The surface in question is a patch of a putative polyhydroxyalkanoic acid system protein from Atopomonas, possibly a single domain of it. A short strand near the N-terminus runs through a loop into a helix, and a second loop and the C-terminal helix complete the patch.

Target: MAIRIERDHALGLDEARNRAEQLAAKLAQKFDVRYRWEGNTLQFKRSGVDGKIDVAEHRIALFMSLGLMLAPLAGTIRGEIEKTLDQWLEE

The binder is an antibody Fv with a heavy chain (HC) and a light chain (LC). Residues labelled with neither belong to the target, and numbering is sequential along each chain, with no antibody scheme applied.

Starting Fv: VH: QVQLVQSGGGVVQPRRSLRLSCAASGFTFSDHSMHWVRQAPGKGLEWVAVIYRKGGDKYYADSVKGRFTVSRDNSKNTLYLQMNSLRAEDTSVYYCARRAIKPDPRTGRYIREHTWGQGTLVTVSS VL: QPVLTQPPSASGSPGQRVTISCSGSSSNIGITGINWYQQLPGTAPKLLIYSNKNRPSGVPDRFSGSKSGTSASLAISGLQSEDEAVYYCAALMLLDYIVMVFGGGTKLTVL

The two are predicted to dock like this:
């Protein structure tokens, strides 16, 4: 099960990185995932989750691959991510 | 040209209701979150409400929560603010606003563009 | 208690540089960017600066913004009489949900 979400923004790189990390922290709290930065990409890696958030000057792109244990939650996870991005990037 | 044209203000007694309208043109209305901001006479700006483009998510300032309802009719390109149980402290100029991004044709970068309506005075007076 | 604190007034002579401060906290300015709005007398507010330092189209580069920790600053160089206005800082505040907050405004007088 794959989640792919992309959004344009006018935050610039530094603020977009801050917002991306707040999203990652929210996911970590809610879905027990851990994350780290690799350049301008947040990487998620845990048993059952593999994903990234690519942060650029004017765009954010999120990809997540969910394993069998989390696949039933894919709709909920997508919805929470889209809601968060829509709220935080429209500032 | 992006425009937000407001209507529906006026003088109203306390505990009565009033509905404000904000007619949008020059952009795809359904693609944008919309805001209400108010300013009491001689005072500063106070954010009132937002309605997001997806799911109809709505958020309100504590000062109006439970009394005001923001809504939109995408088929009419119109934003609304229903104000119930009005109080004297609700007396303000009410602005609708769009917050958006667009590509800057000179640089190719995205820039922030905000458009505000002209403002509508609401006076709550006994 | 305003979440964002601005001085109530500022002044300067034509040609001078004026700075307007905005103080917040780690829960707003420290997490989100800050916008600045200009409100000329009798008009709706206008976005002047977004995301700490960026100018929308049509805003001259004599307006500049910066952020340091939980404080932000708007600087106006080459002060002109048409800059006489009220200036508001604004940020997102993360409570149980996202809300927008404004500072109290700074009335700039051009002497």
């Amino acid at each position: 099960m794959a989640i792919r979400i992309e959004r344009d923004h006018a935050l610039g790189l530094d603020e977009a990185r801050n917002r991306a990390e707040q999203l990652a922290a929210k996911l970590a709290q809610k879905f027990d995932v851990r994350y780290r930065w690799e350049g301008n990409t947040l990487q998620f890696k845990r048993s059952g989750v593999d994903g990234k958030i690519d942060v650029a000057e004017h765009r954010i792109a999120l990809f997540m691959s969910l394993g069998l244990m989390l696949a039933p939650l894919a709709g909920t996870i997508r919805g929470e991510i889209e809601k968060t991005l829509d709220q935080w990037l429209e500032e | 040209q992006v425009q937000l044209v407001q209507s529906g203000g006026g003088v109203v007694q306390p505990r009565r209701s009033l509905r404000l309208s904000c007619a949008a043109s020059g952009f795809t209305f359904s693609d944008h979150s919309m805001h209400w901001v108010r300013q009491a006479p001689g005072k500063g700006l106070e954010w009132v409400a937002v309605i997001y483009r997806k799911g109809g998510d709505k958020y309100y300032a504590d000062s109006v929560k439970g009394r005001f309802t923001v809504s939109r009719d995408n088929s009419k390109n119109t934003l609304y603010l229903q104000m119930n149980s009005l109080r004297a402290e609700d007396t303000s100029v009410y602005y609708c606003a769009r917050r958006a991004i667009k590509p800057d044709p000179r640089t190719g970068r995205y820039i922030r563009e905000h458009t505000w309506g002209q403002g509508t005075l609401v006076t709550v007076s006994s | 208690q305003p979440v964002l604190t601005q001085p109530p007034s500022a002044s300067g002579s034509p040609g001078q540089r004026v700075t307007i401060s905005c103080s917040g906290s780690s829960s707003n300015i420290g997490i989100t960017g800050i916008n600045w709005y200009q409100q000329l007398p009798g008009t709706a507010p206008k976005l002047l600066i977004y995301s700490n330092k960026n100018r929308p189209s049509g805003v001259p580069d004599r307006f500049s913004g910066s952020k340091s920790g939980t404080s932000a600053s708007l600087a106006i160089s080459g002060l002109q009489s048409e800059d006489e206005a009220v200036y508001y800082c604004a940020a997102l505040m993360l409570l149980d949900y996202i809300v927008m907050v404004f500072g109290g405004g700074t009335k700039l007088t051009v002497l």

Nobody has measured binding here: every structure and outcome is a computed prediction. Each mutant is built on and compared with the incumbent, the best design so far. That is initially the starting Fv, which the model cannot place confidently on the target.

## Mutant 1: HC Asp57

This mutant has glutamate in place of HC Asp57, a CDR-H2 residue with no contacts we can trust yet. Per the model, recognition probably stays about the same. The pose remains uncertain, so lengthening the acid settles nothing, and aspartate stays.

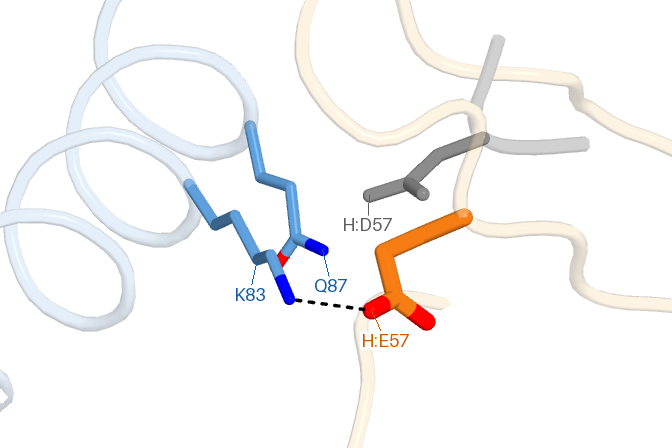
Glutamate in place of HC Asp57 with target Lys83 and Gln87; in close-ups the old side chain is gray, the new one orange and the target blue. These views use one predicted model apiece and draw its polar contacts as dashes; the text follows the consensus of the predictions, so the two can differ.

## Mutant 2: HC Asp57

Now take leucine in place of the same aspartate. This variant shows poorer predicted binding, again without a reliable pose. Since glutamate is tolerated and leucine is not, the negative charge may be what matters.

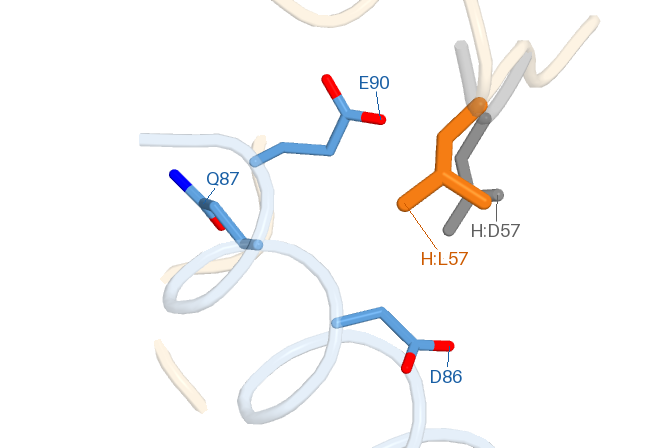
Leucine in place of HC Asp57 with target Asp86, Gln87 and Glu90, the old binder overlaid on the new pose.

## Mutant 3: HC Arg112

In CDR-H3, try tyrosine in place of HC Arg112, whose partners are so far undefined. The takeaway is that predicted binding deteriorates. No dependable pose emerges to explain it, though losing a positive charge could be costly against an acidic patch.

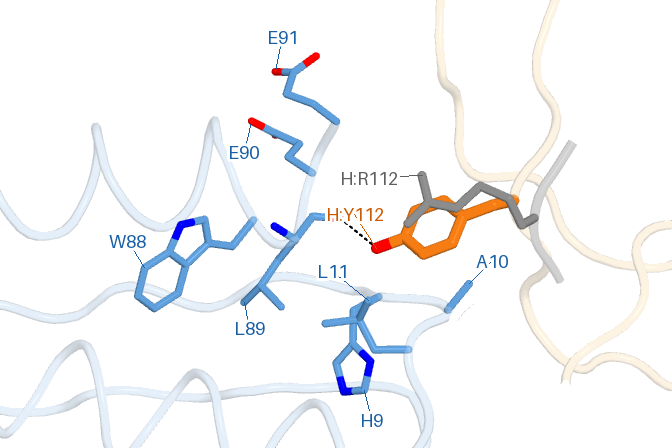
Tyrosine in place of HC Arg112 with target His9 to Leu11 and Trp88 to Glu91.

## Mutant 4: HC Tyr110

Nearby comes methionine in place of HC Tyr110, also without assignable contacts. This appears to improve modelled binding, and the mutant becomes the incumbent.

There is now a credible pose. HC Met110 rests against target His9, Ala10 and His58, and its backbone hydrogen-bonds to His58. A slim, flexible side chain plausibly fits between these loops better than a rigid ring.

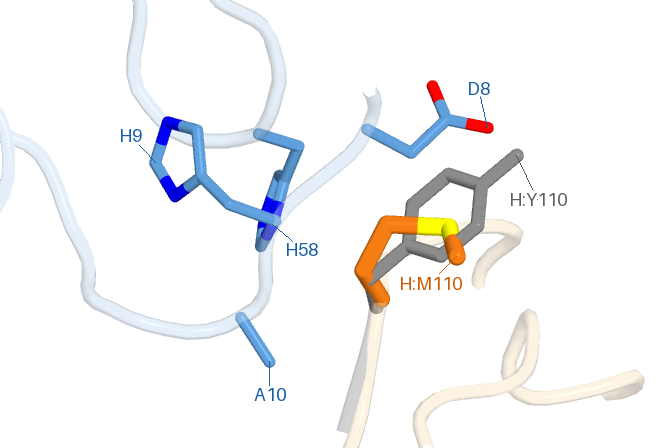
Methionine in place of HC Tyr110 with target Asp8, His9, Ala10 and His58.

## Mutant 5: HC Arg112

Next is phenylalanine in place of HC Arg112. In the incumbent, the arginine hydrogen-bonds to the backbone of target Glu90 and Glu91 and leans on Glu91. The mutant is predicted to underperform by a wide margin, and the pose becomes unreliable. With both aromatics faring badly, I infer that the target's acidic tail prefers a flexible, positively charged donor.

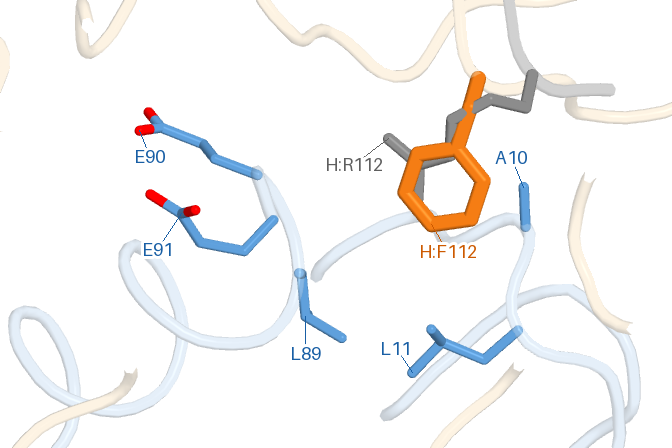
Phenylalanine in place of HC Arg112 with target Ala10, Leu11 and Leu89 to Glu91.

## Mutant 6: LC Gly33

Here we have serine in place of LC Gly33 in CDR-L1, whose backbone hydrogen-bonds to target Glu15. Per the model, this probably impairs recognition. The Fv no longer docks convincingly. Even a small side chain may crowd the helix or disturb a loop shape that needs glycine.

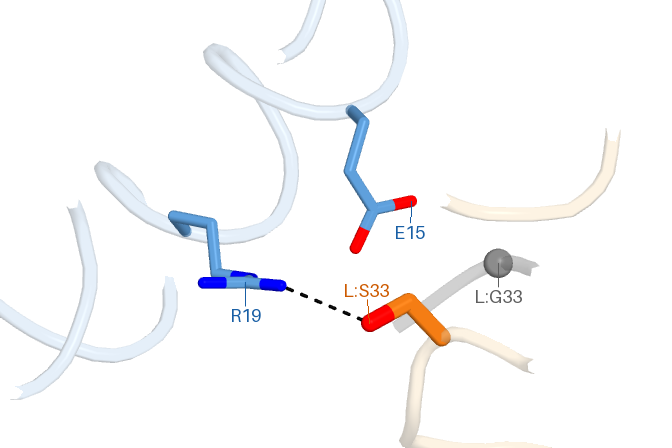
Serine in place of LC Gly33 with target Glu15 and Arg19.

## Mutant 7: HC Ser33

This one has arginine in place of HC Ser33, a CDR-H1 residue that only grazes target Glu90. The variant shows weaker predicted binding and has no trustworthy pose. A positive charge looks attractive beside a glutamate, but there may be too little room for arginine.

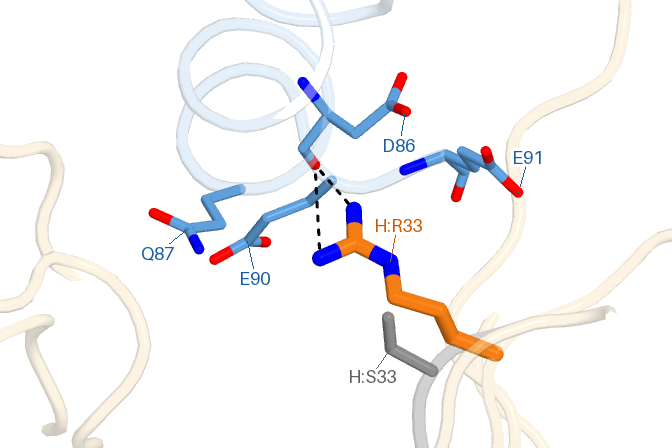
Arginine in place of HC Ser33 with target Asp86, Gln87, Glu90 and Glu91.

## Mutant 8: HC Arg99

Consider asparagine in place of HC Arg99, which lies against target Glu91 from CDR-H3. The upshot is that predicted binding holds steady, so arginine stays.

Asparagine keeps the contact and adds a hydrogen bond to the Glu91 backbone. Meanwhile, HC Arg112 loses its bonds to Glu90 and Glu91, and LC Thr32 loses its backbone bond to target Arg19. Gains and losses may roughly cancel.

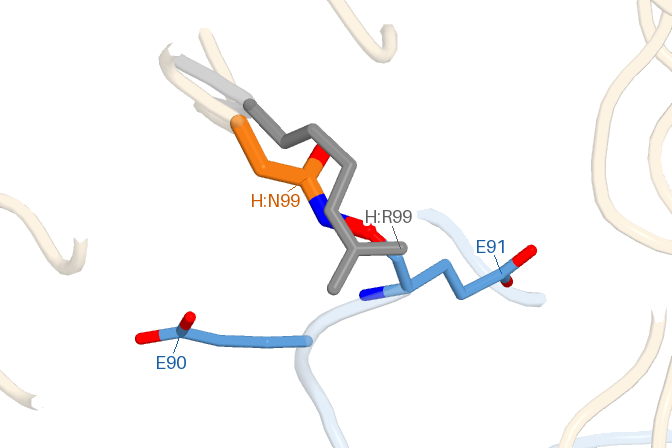
Asparagine in place of HC Arg99 with target Glu90 and Glu91.

## Mutant 9: HC Tyr52

In CDR-H2, try arginine in place of HC Tyr52, which packs against target Gln87. This appears to impair binding in the model, and confidence in the pose goes too. The flat ring probably supports the C-terminal helix in a way arginine cannot.

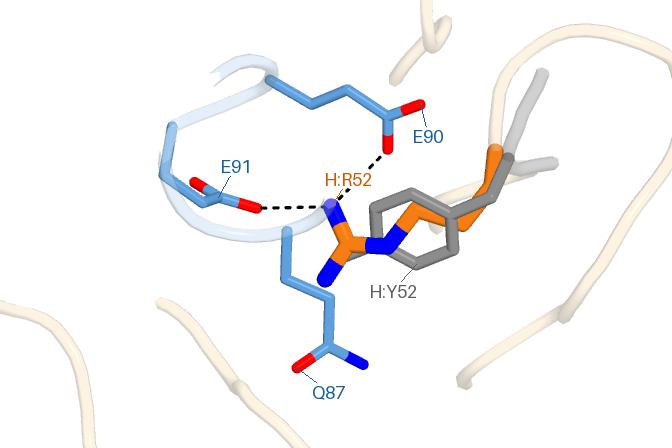
Arginine in place of HC Tyr52 with target Gln87, Glu90 and Glu91.

## Mutant 10: HC Arg109

The replacement is threonine in place of HC Arg109, a CDR-H3 residue touching target His58. In the prediction it roughly matches the incumbent, which is retained. Threonine still reaches His58, suggesting that this contact needs neither length nor charge.

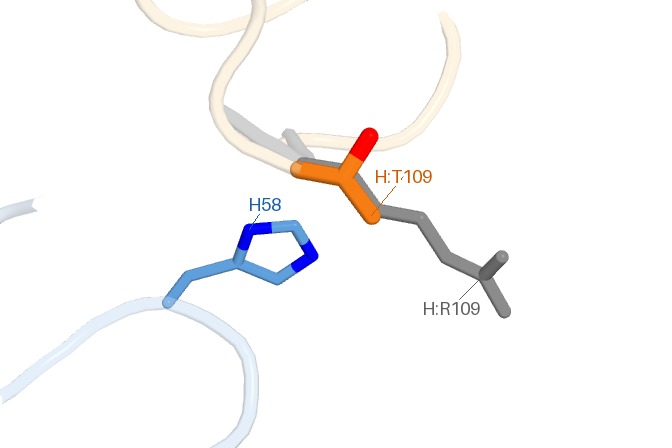
Threonine in place of HC Arg109 with target His58.

## Mutant 11: LC Ile31

Now comes lysine in place of LC Ile31, which sits against target Gln22 from CDR-L1. Per the model, this probably enhances recognition, and it is carried forward.

The contacts don't explain the gain. Lysine only brushes target Glu15 and Asn18, and three interactions disappear: the LC Thr32 backbone bond to Arg19, the LC Asn52 hydrogen bond to Glu15 and the LC Lys67 salt bridge with Glu15.

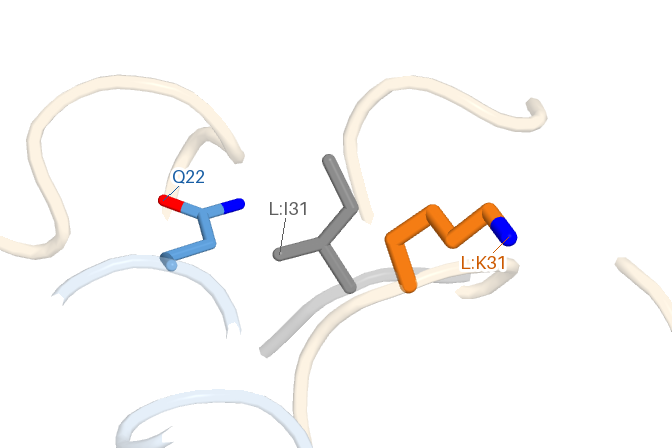
Lysine in place of LC Ile31 with target Gln22.

## Mutant 12: LC Asn54

In CDR-L2 we have tyrosine in place of LC Asn54, which makes only glancing contact with target Ala10 and Leu11. The variant shows much better predicted binding and takes over as incumbent.

Tyrosine lies on target Gly12 and hydrogen-bonds to Glu57, and the three interactions lost in mutant 11 return. Glycine leaves the backbone exposed, so a ring can lie close while its hydroxyl reaches a neighboring loop. That probably steadies the whole LC side of the interface.

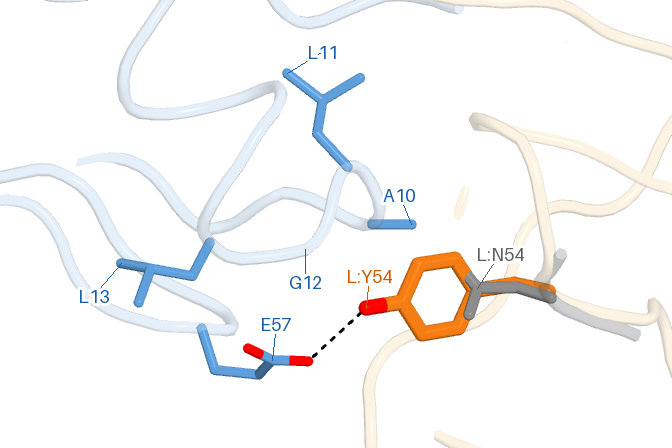
Tyrosine in place of LC Asn54 with target Ala10 to Leu13 and Glu57.

## Mutant 13: LC Tyr54

Next is glutamate in place of the new LC Tyr54, the residue bridging target Gly12 and Glu57. The takeaway is that predicted binding deteriorates sharply. The Gly12 packing is gone and two negative charges now sit close together, so repulsion from Glu57 likely compounds the loss of the ring.

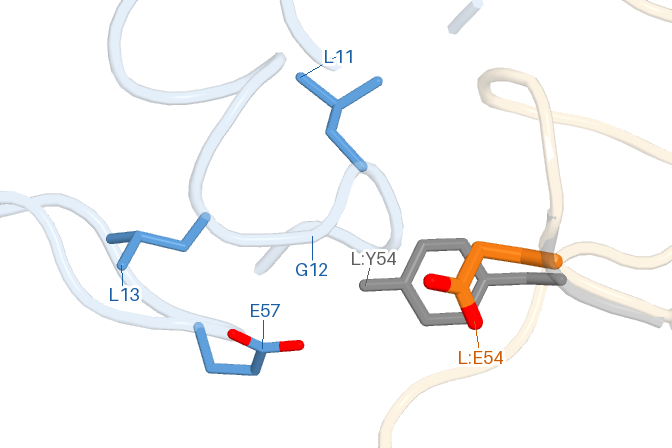
Glutamate in place of LC Tyr54 with target Leu11 to Leu13 and Glu57.

## Mutant 14: LC Met100

Take lysine in place of LC Met100, a CDR-L3 residue with no consistent target contact. It appears to have little effect on modelled binding and is not kept.

Lysine forms a salt bridge with target Glu91, and HC Arg53 no longer sits close to the like-charged target Arg7. Both sound helpful, but an exposed ion pair may barely repay the cost of shedding water.

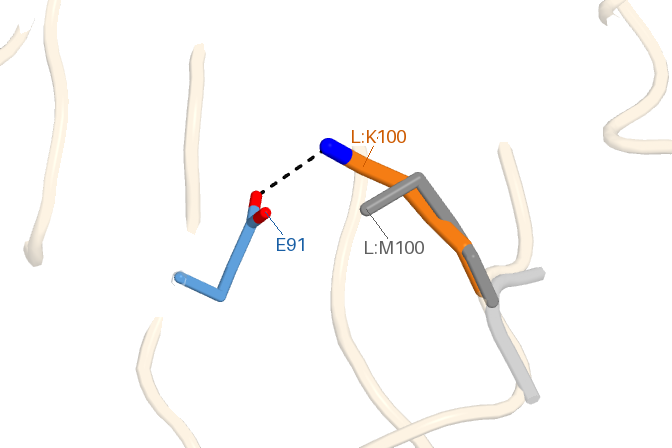
Lysine in place of LC Met100 with target Glu91.

## Mutant 15: HC Lys54

This mutant has glycine in place of HC Lys54 in CDR-H2, which has no lasting hold on the target. Its predicted binding is level with the incumbent's, so lysine stays. Glycine makes no steady contact either, and the position probably lies outside the working interface.

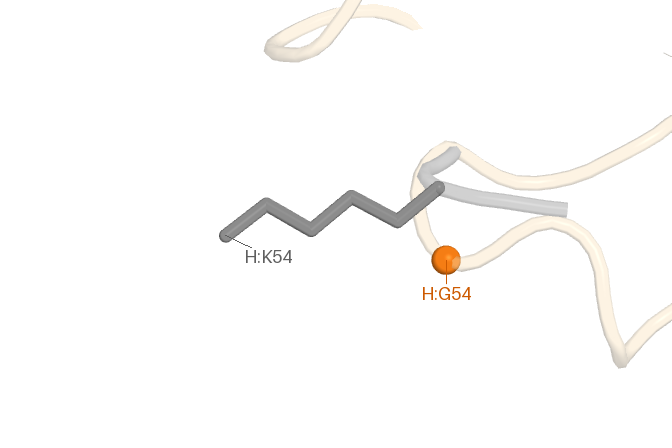
Glycine in place of HC Lys54, with no target residue near enough to draw.

## Mutant 16: LC Tyr54

Now try arginine in place of LC Tyr54, again giving up the ring that meets target Gly12 and Glu57. Per the model, this probably impairs recognition, though less severely than glutamate.

Arginine still covers Gly12 and forms a salt bridge with Glu57, but HC Arg112 stops packing against Glu91. Complementary charge is evidently not enough, and tyrosine's rigid shape may seat the Fv better.

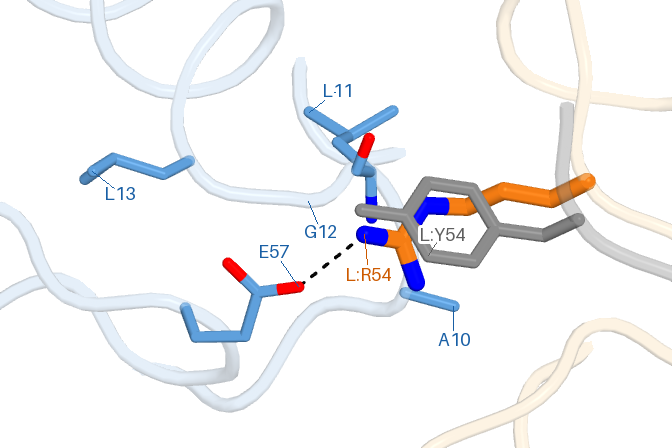
Arginine in place of LC Tyr54 with target Ala10 to Leu13 and Glu57.

## Mutant 17: LC Tyr50

Here the replacement is arginine in place of LC Tyr50, a framework residue resting on target Ala10. The variant shows far poorer predicted binding and cannot be placed with confidence. Alanine's methyl group offers a charge nothing to pair with, so it probably suits the aromatic face much better.

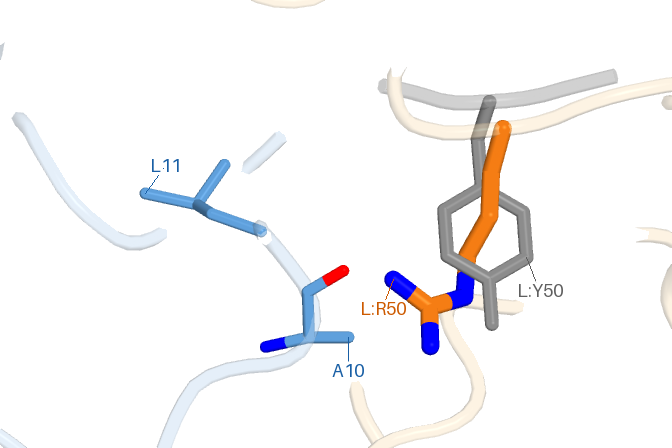
Arginine in place of LC Tyr50 with target Ala10 and Leu11, the mutant overlaid on the earlier design's pose.

## What this target wants

The best design is mutant 12, carrying HC Met110, LC Lys31 and LC Tyr54. It has a confident modelled interface and is predicted to bind far better than the starting Fv.

Final Fv: VH: QVQLVQSGGGVVQPRRSLRLSCAASGFTFSDHSMHWVRQAPGKGLEWVAVIYRKGGDKYYADSVKGRFTVSRDNSKNTLYLQMNSLRAEDTSVYYCARRAIKPDPRTGRMIREHTWGQGTLVTVSS VL: QPVLTQPPSASGSPGQRVTISCSGSSSNIGKTGINWYQQLPGTAPKLLIYSNKYRPSGVPDRFSGSKSGTSASLAISGLQSEDEAVYYCAALMLLDYIVMVFGGGTKLTVL

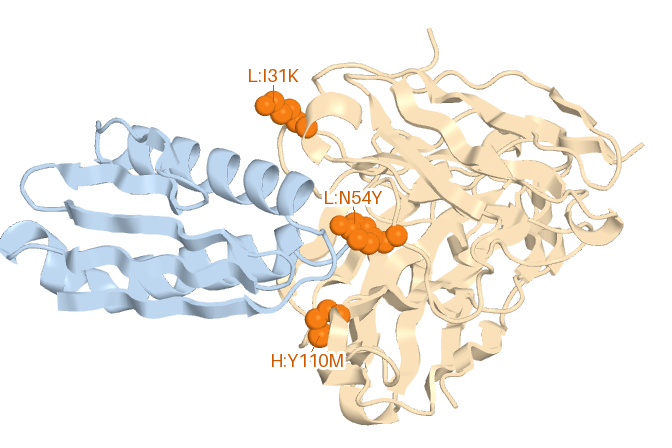
The final complex, with the target pale blue, the binder pale orange and side chains that differ from the start as orange spheres.

Along the target's Asp8 to Gly12 stretch, the predictions favor close packing by uncharged side chains. HC Met110 and the untested HC Ile101 cover Asp8 to Ala10, LC Tyr50 rests on Ala10, and LC Tyr54 spans Gly12 and Glu57.

On the adjoining helix, they favor keeping LC Gly33, whose backbone joins LC Asn52 and LC Lys67 in engaging Glu15. Lysine is preferred to isoleucine at LC position 31, for unclear reasons.

At the target's C-terminal end, they favor HC Arg112, which in the final model bonds to the backbone of Leu89 and Glu91, along with HC Tyr52 against Gln87 and a small residue such as serine at HC position 33. An acid suits HC position 57, where aspartate ends up paired with target Lys83. HC positions 54, 99 and 109 and LC position 100 each tolerate the one replacement tried.

The predictions argue against aromatics at HC position 112, an acid facing target Glu57, and trading any of the three tested interface tyrosines, HC Tyr52, LC Tyr50 and LC Tyr54, for arginine. Nor do they reward a new salt bridge on its own: on this surface, fit seems to count for more.